Nanobody Contacts on the Trp Operon Repressor

The surface to be covered belongs to the Trp operon repressor, a bacterial protein that shuts down tryptophan synthesis genes when tryptophan is plentiful. The binder is a nanobody, a single antibody domain that reaches its target mainly through three loops, CDR1, CDR2 and CDR3. Residues are numbered sequentially along each chain as shown.

Target sequence: MTTDPYQSLVKHLTNCTDSTDIEKLLSALLTDKEQHDIANRIRIFDLLDRGITQRDISEQLGVGIATVSRGAKAKQSHDVSALLATHRDHS

Starting nanobody: EVQLQASGGGFVQPGGSLRLSCAASGYSLSYYAIGWFRQAPGKEREFVSAITNGGPQKTYYADSVKGRFTISRDNSKNTVYLQMNSLRAEDTATYYCAPVIILSSGRILLYSDYWGQGTQVTVSS

Predicted starting complex, target first:
Amino acid sequence: MTTDPYQSLVKHLTNCTDSTDIEKLLSALLTDKEQHDIANRIRIFDLLDRGITQRDISEQLGVGIATVSRGAKAKQSHDVSALLATHRDHS
Amino acid sequence: EVQLQASGGGFVQPGGSLRLSCAASGYSLSYYAIGWFRQAPGKEREFVSAITNGGPQKTYYADSVKGRFTISRDNSKNTVYLQMNSLRAEDTATYYCAPVIILSSGRILLYSDYWGQGTQVTVSS
């Protein structure tokens, strides 16, 4: 069965058990800038969840207010609580 | 939590200089604003300096250290520095670095309550 390429990515990620394999995959799929942007999206989610204003987030991270606003909309549209729990649990 | 290591402390005469380093292993500091704090024996921990992780970077200093201390960061070395010049006896303390949230008002909030190990700076003749 010919698979939608995005679903191929989803299926492969589901089968990964080693963070090294995932890092290699992300490096093959994303530029350094795209990886940085994804990491910043997680930071935007975290700061929004802590009640930091969009203006303060923009200034601290050095990203445009439009980028922060898109992050806020995404956070409203998606449940990111598990992602934030992972981000905050680095013990 | 990001694990940060402060280093570079030592003994110095009044008027001398030291450079402190704040480094992390396994994590990128480029995603975090970093603050320096210090605690002398019998005193509460106090803010010293902070630097944003954005571009352009902004720096903040406690009044007691303005003009004498300079905070900087080198993301290629995953390190934040505190250059301390014209040191005085009252600068004697254990110095700590920690991730912070810097508000546009100038308020500095701790990102977490974890401080890590500090580095001792002693200024005496």

The patch is mostly helical. One stretch runs from Gln35 and His36 through Ala39, Asn40, Arg43, Asp46 and Leu47 to Arg50; a second carries Asp56, Glu59, Gln60 and Leu61. Ile52 and Gly62 lie in loops. Charged groups of both signs thus sit beside small greasy areas, and a binder has to satisfy both.

Structures and effects alike are computed, not measured in the laboratory. Each mutant is compared with the working design, the best-ranked version so far, and replaces it only if it ranks higher. For the starting design, the model finds no placement on the target that can be trusted, so its contacts cannot be listed.

1. The first mutant carries two mutations: isoleucine in place of Ala33 in CDR1 and phenylalanine in place of Asn53 in CDR2. Both swap a small or polar side chain for a larger greasy one. The old residues have no dependable contacts to describe. The mutant ranks lower, and the starting design stays. The new side chains have no reliable placement either, so the contacts cannot explain the drop.

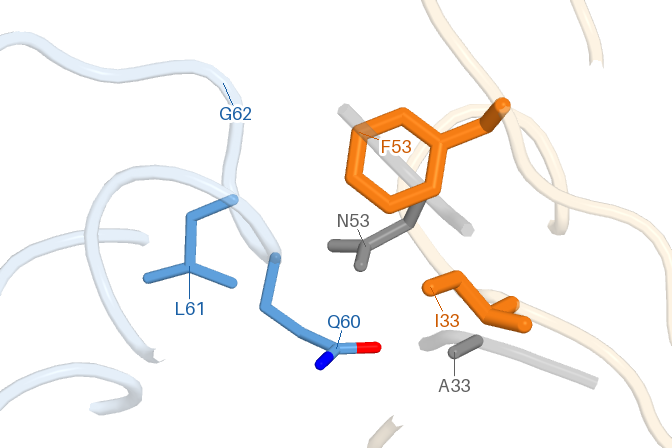
Phenylalanine in place of Asn53 and isoleucine in place of Ala33, with target residues Gln60, Leu61 and Gly62; old side chains are gray, new ones orange and target residues blue. These views use one predicted model apiece and draw its polar contacts as dashes; the text follows the consensus of the predictions, so the two can differ.

2. Next come threonine in place of Gly54 in CDR2 and threonine in place of Ser104 in CDR3. Each adds a little bulk, and the old contacts are again unknown. This mutant is predicted to bind worse than the starting design, which is kept. With no trustworthy placement before or after, the cause stays open.

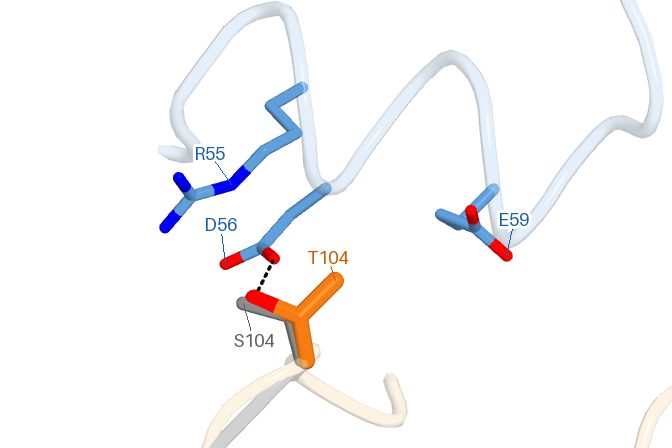
Threonine in place of Ser104, near target residues Arg55, Asp56 and Glu59.

3. Here asparagine stands in place of Tyr27 in CDR1, and arginine in place of Leu103 in CDR3. Polar or charged groups replace an aromatic ring and a greasy chain, whose contacts are not known. The mutant ranks lower and is set aside. Its placement is also uncertain, so neither mutation can be singled out.

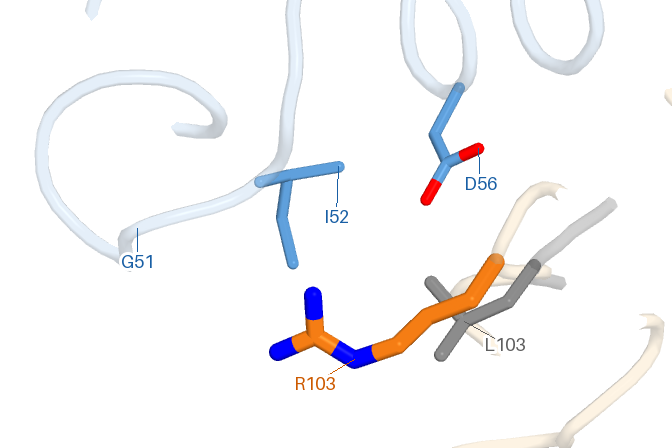
Arginine in place of Leu103, near target residues Gly51, Ile52 and Asp56.

4. A single mutation follows: glutamine in place of Tyr111, near the end of CDR3. What the tyrosine touched is unknown. The mutant ranks higher and becomes the working design. The model now offers a usable placement, in which Gln111 hydrogen-bonds to the target's Arg43 and, through its backbone, to Arg50. A compact polar side chain probably suits this charged spot better than a bulky ring.

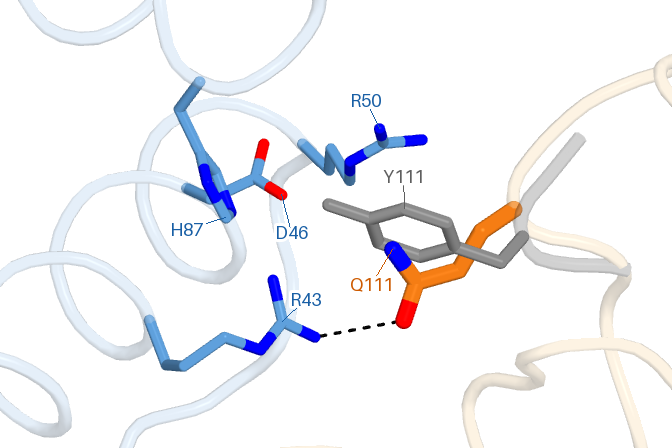
Glutamine in place of Tyr111, near target residues Arg43, Asp46, Arg50 and His87.

5. Serine now stands in place of Tyr32 in CDR1, and tyrosine in place of Ile102 in CDR3. Tyr32 lies against the target's Arg43, while the backbone of Ile102 hydrogen-bonds to Gln60. The mutant ranks far lower, so the working design is unchanged. The trusted placement disappears. Serine has no ring to cover Arg43, a likely part of the loss, though the change at 102 may share the blame.

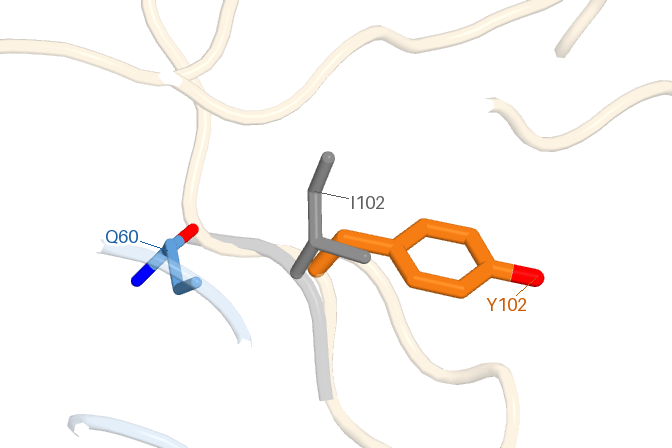
Tyrosine in place of Ile102, near target residue Gln60.

6. In this mutant isoleucine takes the place of Tyr32 and glycine the place of Ala33, both in CDR1. Tyr32 rests on Arg43, and Ala33 sits against Gln60. The prediction is much worse binding, and the working design stays. No reliable contacts remain. Isoleucine is greasy but not aromatic, which hints that Arg43 favors a ring; glycine's share cannot be separated.

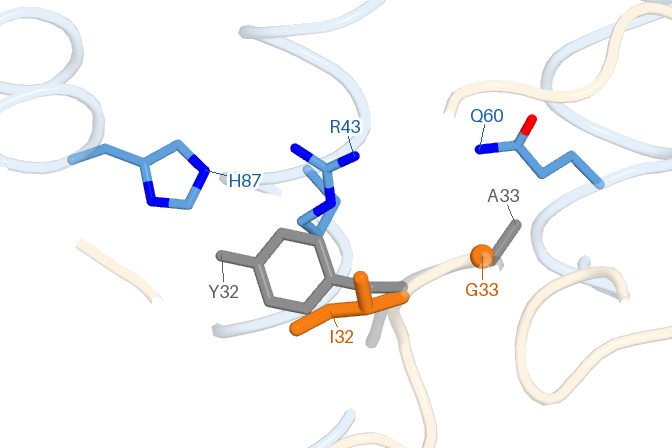
Isoleucine in place of Tyr32 and glycine in place of Ala33, laid onto the earlier design's pose, with target residues Arg43, Gln60 and His87.

7. Valine goes in place of Pro56 in CDR2, a residue with no lasting contact to the target. The mutant ranks about level with the working design, which is retained. Valine makes no lasting contact either, so a neutral result is unsurprising.

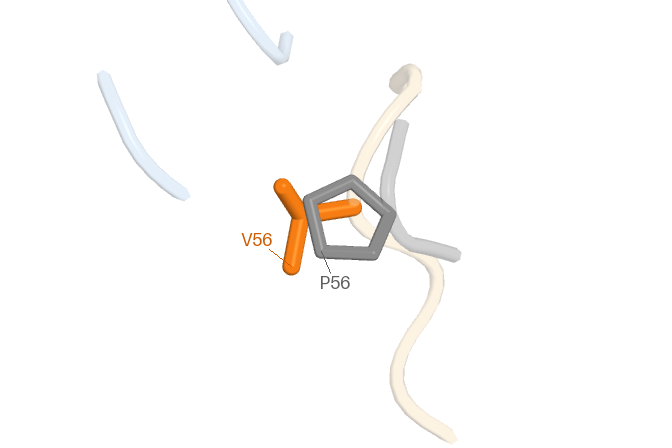
Valine in place of Pro56, with no target residue close enough to be drawn.

8. Two mutations enlarge greasy surface: isoleucine in place of Thr52 in CDR2 and phenylalanine in place of Leu103 in CDR3. Thr52 packs against the target's Gln60, and Leu103 against the target's Ile52. The mutant ranks about the same, and the working design stands. The binder's new Ile52 only grazes Glu59 and Gln60, while Phe103 keeps its hold on the target's Ile52. Elsewhere, the binder's Ile101 now packs on Arg50 and Gln111 hydrogen-bonds to Asp46. Gains and losses may simply cancel.

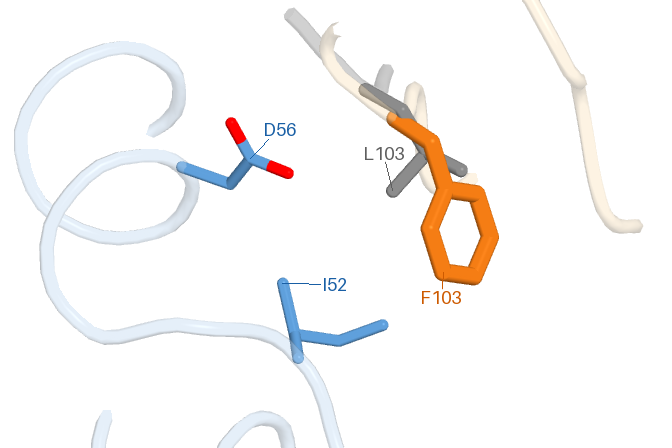
Phenylalanine in place of Leu103, near target residues Ile52 and Asp56.

9. Proline is placed at CDR2 position 54 in place of Gly54, whose backbone hydrogen-bonds to the backbone of the target's Gln60. The mutant holds level with the working design and does not replace it. Pro54 loses that bond and merely brushes Leu61, but the binder's Asn53 now packs on Gln60 and the backbone of Val100 hydrogen-bonds to it. These new contacts may offset the lost one.

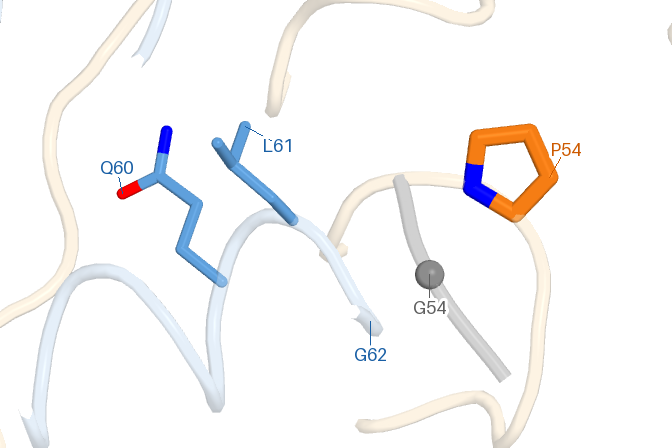
Proline in place of Gly54, near target residues Gln60, Leu61 and Gly62.

10. Position 111 returns, with phenylalanine in place of Gln111. The glutamine hydrogen-bonds to Arg43 and, through its backbone, to Arg50. The mutant is predicted to bind worse, so glutamine stays. The placement is no longer dependable. Phenylalanine's side chain cannot form hydrogen bonds like glutamine's, a plausible reason for the drop.

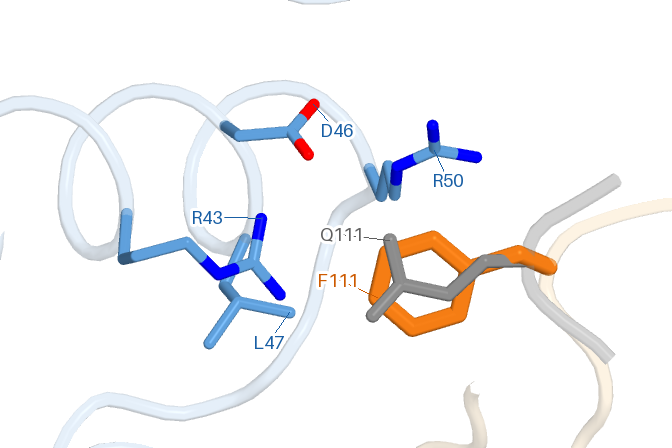
Phenylalanine in place of Gln111, near target residues Arg43, Asp46, Leu47 and Arg50.

11. Glutamine in place of Tyr31 in CDR1 is paired with serine in place of Ile102 in CDR3. Tyr31 is a busy residue: it hydrogen-bonds to His36, packs on His36, Ala39 and Arg43, and bonds to Arg43 through its backbone. Ile102 offers its backbone bond to Gln60. The mutant ranks far lower and is dropped. Neither new residue has a dependable contact. Losing the broad ring at 31 probably hurts, but serine at 102 may contribute.

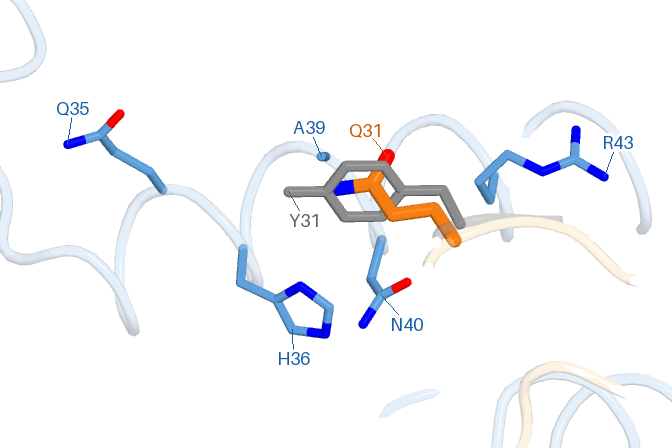
Glutamine in place of Tyr31, laid onto the earlier design's pose, with target residues Gln35, His36, Ala39, Asn40 and Arg43.

12. Both mutations here fall in CDR3: proline in place of Val100 and valine in place of Ile101. Val100 has slight contact with Gln60, whereas Ile101 packs on the target's Leu47 and Ile52. The mutant ranks lower, leaving the working design in place. Its contacts can no longer be assigned with confidence. Valine is shorter than isoleucine and may fill the greasy spot less well, but proline could equally be responsible.

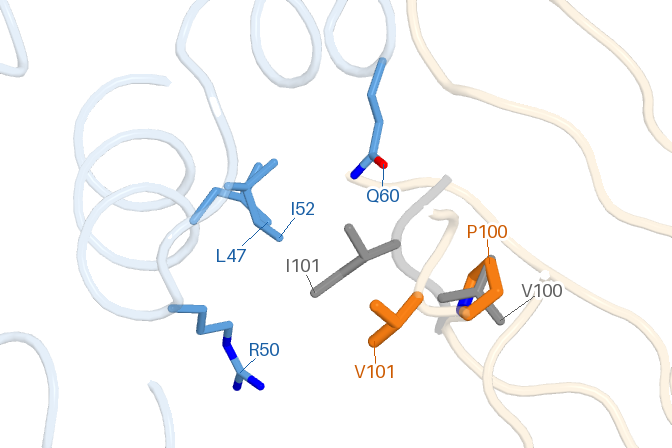
Valine in place of Ile101 and proline in place of Val100, laid onto the earlier design's pose, with target residues Leu47, Arg50, Ile52 and Gln60.

13. Lysine is introduced in place of Ser30 in CDR1, where the serine only skims His36. The mutant comes out about even, and the working design is kept. Lys30 also just skims His36, while neighboring Tyr31 loses its hydrogen bond to that histidine. With so little contact at position 30, a longer charged chain probably has little to change.

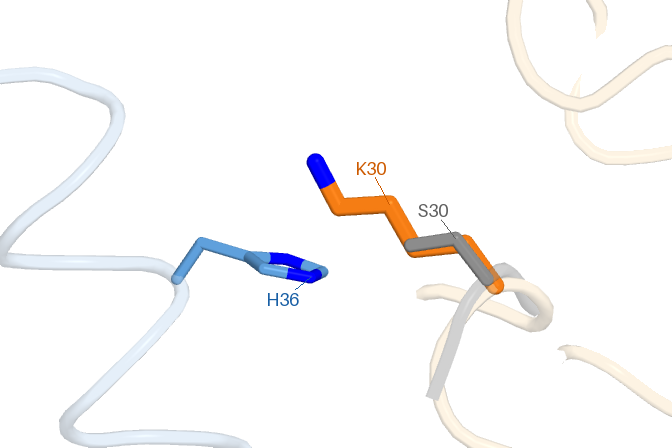
Lysine in place of Ser30, near target residue His36.

14. This mutant joins alanine in place of Asn53 in CDR2 to leucine in place of Ile102 in CDR3. Asn53 bonds backbone to backbone with Gln60 and packs on Leu61; the backbone of Ile102 also bonds to Gln60. The mutant ranks far higher and becomes the working design. Both new residues keep those contacts. Ile101 gains packing on Arg50 and Gln111 a hydrogen bond to Asp46, while Ala33 loses its packing on Gln60. The Ile52/Phe103 mutant made the same two gains without ranking higher, so the contacts do not fully explain this large rise, nor show which mutation matters more.

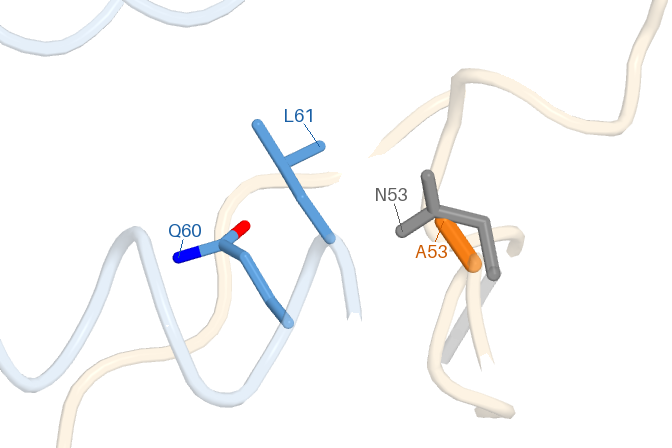
Alanine in place of Asn53, near target residues Gln60 and Leu61.

15. Phenylalanine replaces Tyr31, and isoleucine returns in place of Leu102. Tyr31 hydrogen-bonds to His36, packs on His36, Ala39, Asn40 and Arg43, and bonds to Arg43 through its backbone; Leu102 keeps its backbone bond to Gln60. The mutant ranks lower, and the working design remains. Phe31 retains everything but the bond to His36, as expected without a hydroxyl group. Isoleucine keeps the bond to Gln60, but Ile101's packing on Arg50 and Gln111's bond to Asp46 vanish. The Lys30 mutant also lost the His36 bond yet held its rank, so that loss alone is a doubtful explanation.

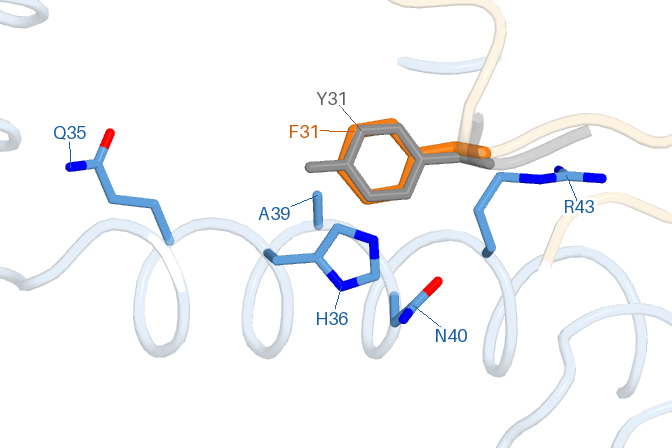
Phenylalanine in place of Tyr31, near target residues Gln35, His36, Ala39, Asn40 and Arg43.

16. Two greasy residues are trimmed: valine in place of Ile34 in CDR1 and valine in place of Leu103 in CDR3. Ile34 has no lasting target contact; Leu103 packs on the target's Ile52. The mutant is predicted to bind better and is now the working design. Val34 still makes no lasting contact, and Val103 touches Ile52 and Asp56 only lightly. Leu102, however, now packs on Gln60. That gain may outweigh the weaker contact at 103, though the two mutations cannot be told apart.

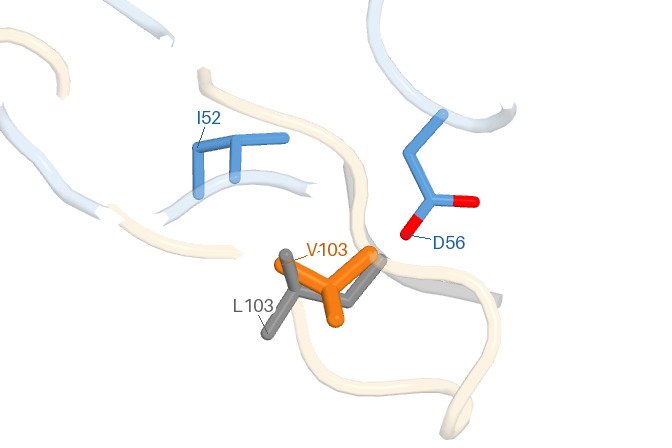
Valine in place of Leu103, near target residues Ile52 and Asp56.

17. Aspartate is tried in place of Tyr32, together with valine in place of Ile101. Tyr32 lies on Arg43, and Ile101 packs on the target's Leu47, Arg50 and Ile52. The mutant ranks far lower, and the working design holds. No trusted contact survives. Aspartate carries a charge opposite to arginine's, yet this apparently does not make up for the missing ring; the shorter valine may add to the loss.

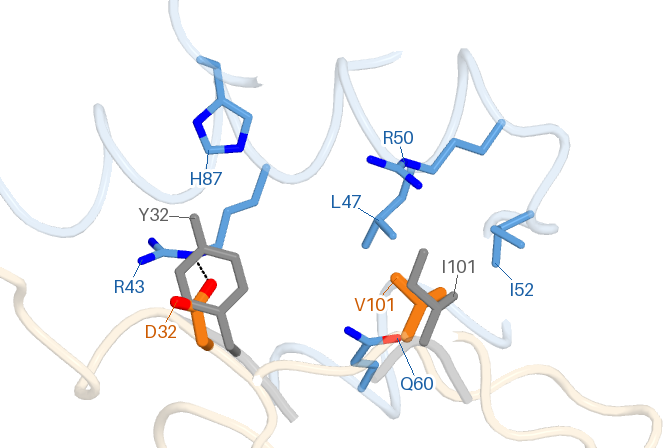
Valine in place of Ile101 and aspartate in place of Tyr32, with target residues Arg43, Leu47, Arg50, Ile52, Gln60 and His87.

18. Proline in place of Gly54 reappears, now with tyrosine in place of Val100. Gly54 lightly touches Glu59, Gln60, Leu61 and Gly62, and Val100 lightly touches Gln60. Predicted binding is far worse, so both old residues stay. The placement is lost. Pro54 alone was neutral in an earlier background, so the much larger Tyr100 is a reasonable suspect, but not a proven one.

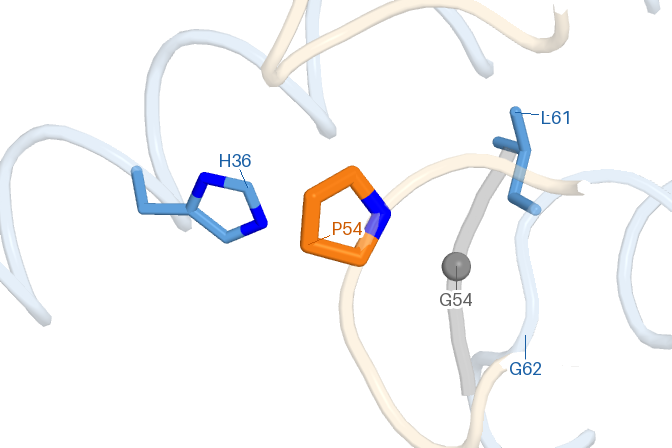
Proline in place of Gly54, near target residues His36, Leu61 and Gly62.

19. Isoleucine is put in place of Gly54, which has the same light contacts as before. The mutant ranks lower, and glycine is retained. Ile54 still brushes Leu61 and Gly62 but no longer Glu59 or Gln60, while the binder's Pro56 now packs on Gly62. The added bulk probably fits poorly here, as it earns no firm contact of its own.

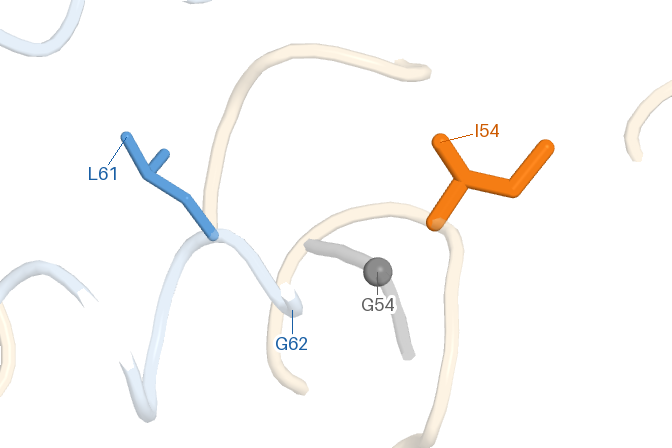
Isoleucine in place of Gly54, near target residues Leu61 and Gly62.

The best design overall is therefore the Val34/Val103 mutant, which also carries Ala53, Leu102 and Gln111. It ranks far above the starting design, and its modelled interface is moderately confident.

Final nanobody: EVQLQASGGGFVQPGGSLRLSCAASGYSLSYYAVGWFRQAPGKEREFVSAITAGGPQKTYYADSVKGRFTISRDNSKNTVYLQMNSLRAEDTATYYCAPVILVSSGRILLQSDYWGQGTQVTVSS

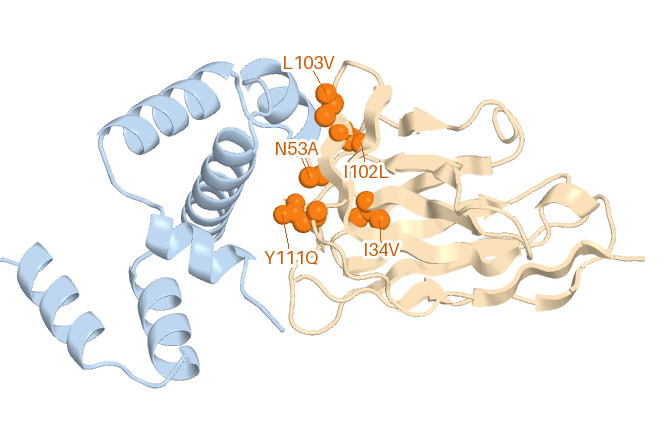
The whole final complex, with the target pale blue, the binder pale orange and the side chains that differ from the start shown as orange spheres.

What does this target want from a binder? The predictions favor an aromatic pair in CDR1. Tyr32 covers Arg43, and serine, isoleucine and aspartate there all rank far lower, though each came with a second mutation. Tyr31 spreads over His36, Ala39, Asn40 and Arg43; glutamine and phenylalanine rank lower, again in company.

In CDR3, position 111 calls for a polar, non-aromatic side chain. Glutamine ranks above both tyrosine and phenylalanine in single swaps, and in the final model it bonds to Arg43, Asp46 and Arg50. Position 101 appears to want isoleucine's full length against Leu47, Arg50 and Ile52. Leucine at 102 and valine at 103 belong to the best design, but their separate worth is untested.

In CDR2, a small residue suits position 53, beside Gln60 and Leu61, and glycine is the safest choice at 54: isoleucine ranks lower, while proline alone was neutral in an earlier background. Lys58, in a salt bridge with Glu59, Tyr60, hydrogen-bonded to Glu59, and Ser104, bonded to Asp56, match the target's acidic side. The first two were never varied, and threonine at 104 was tried only alongside another change.

The predictions advise against removing the CDR1 rings, placing a greasy ring at 111 or adding bulk at 54. Positions 30 and 56 seem tolerant, so changes there promise little.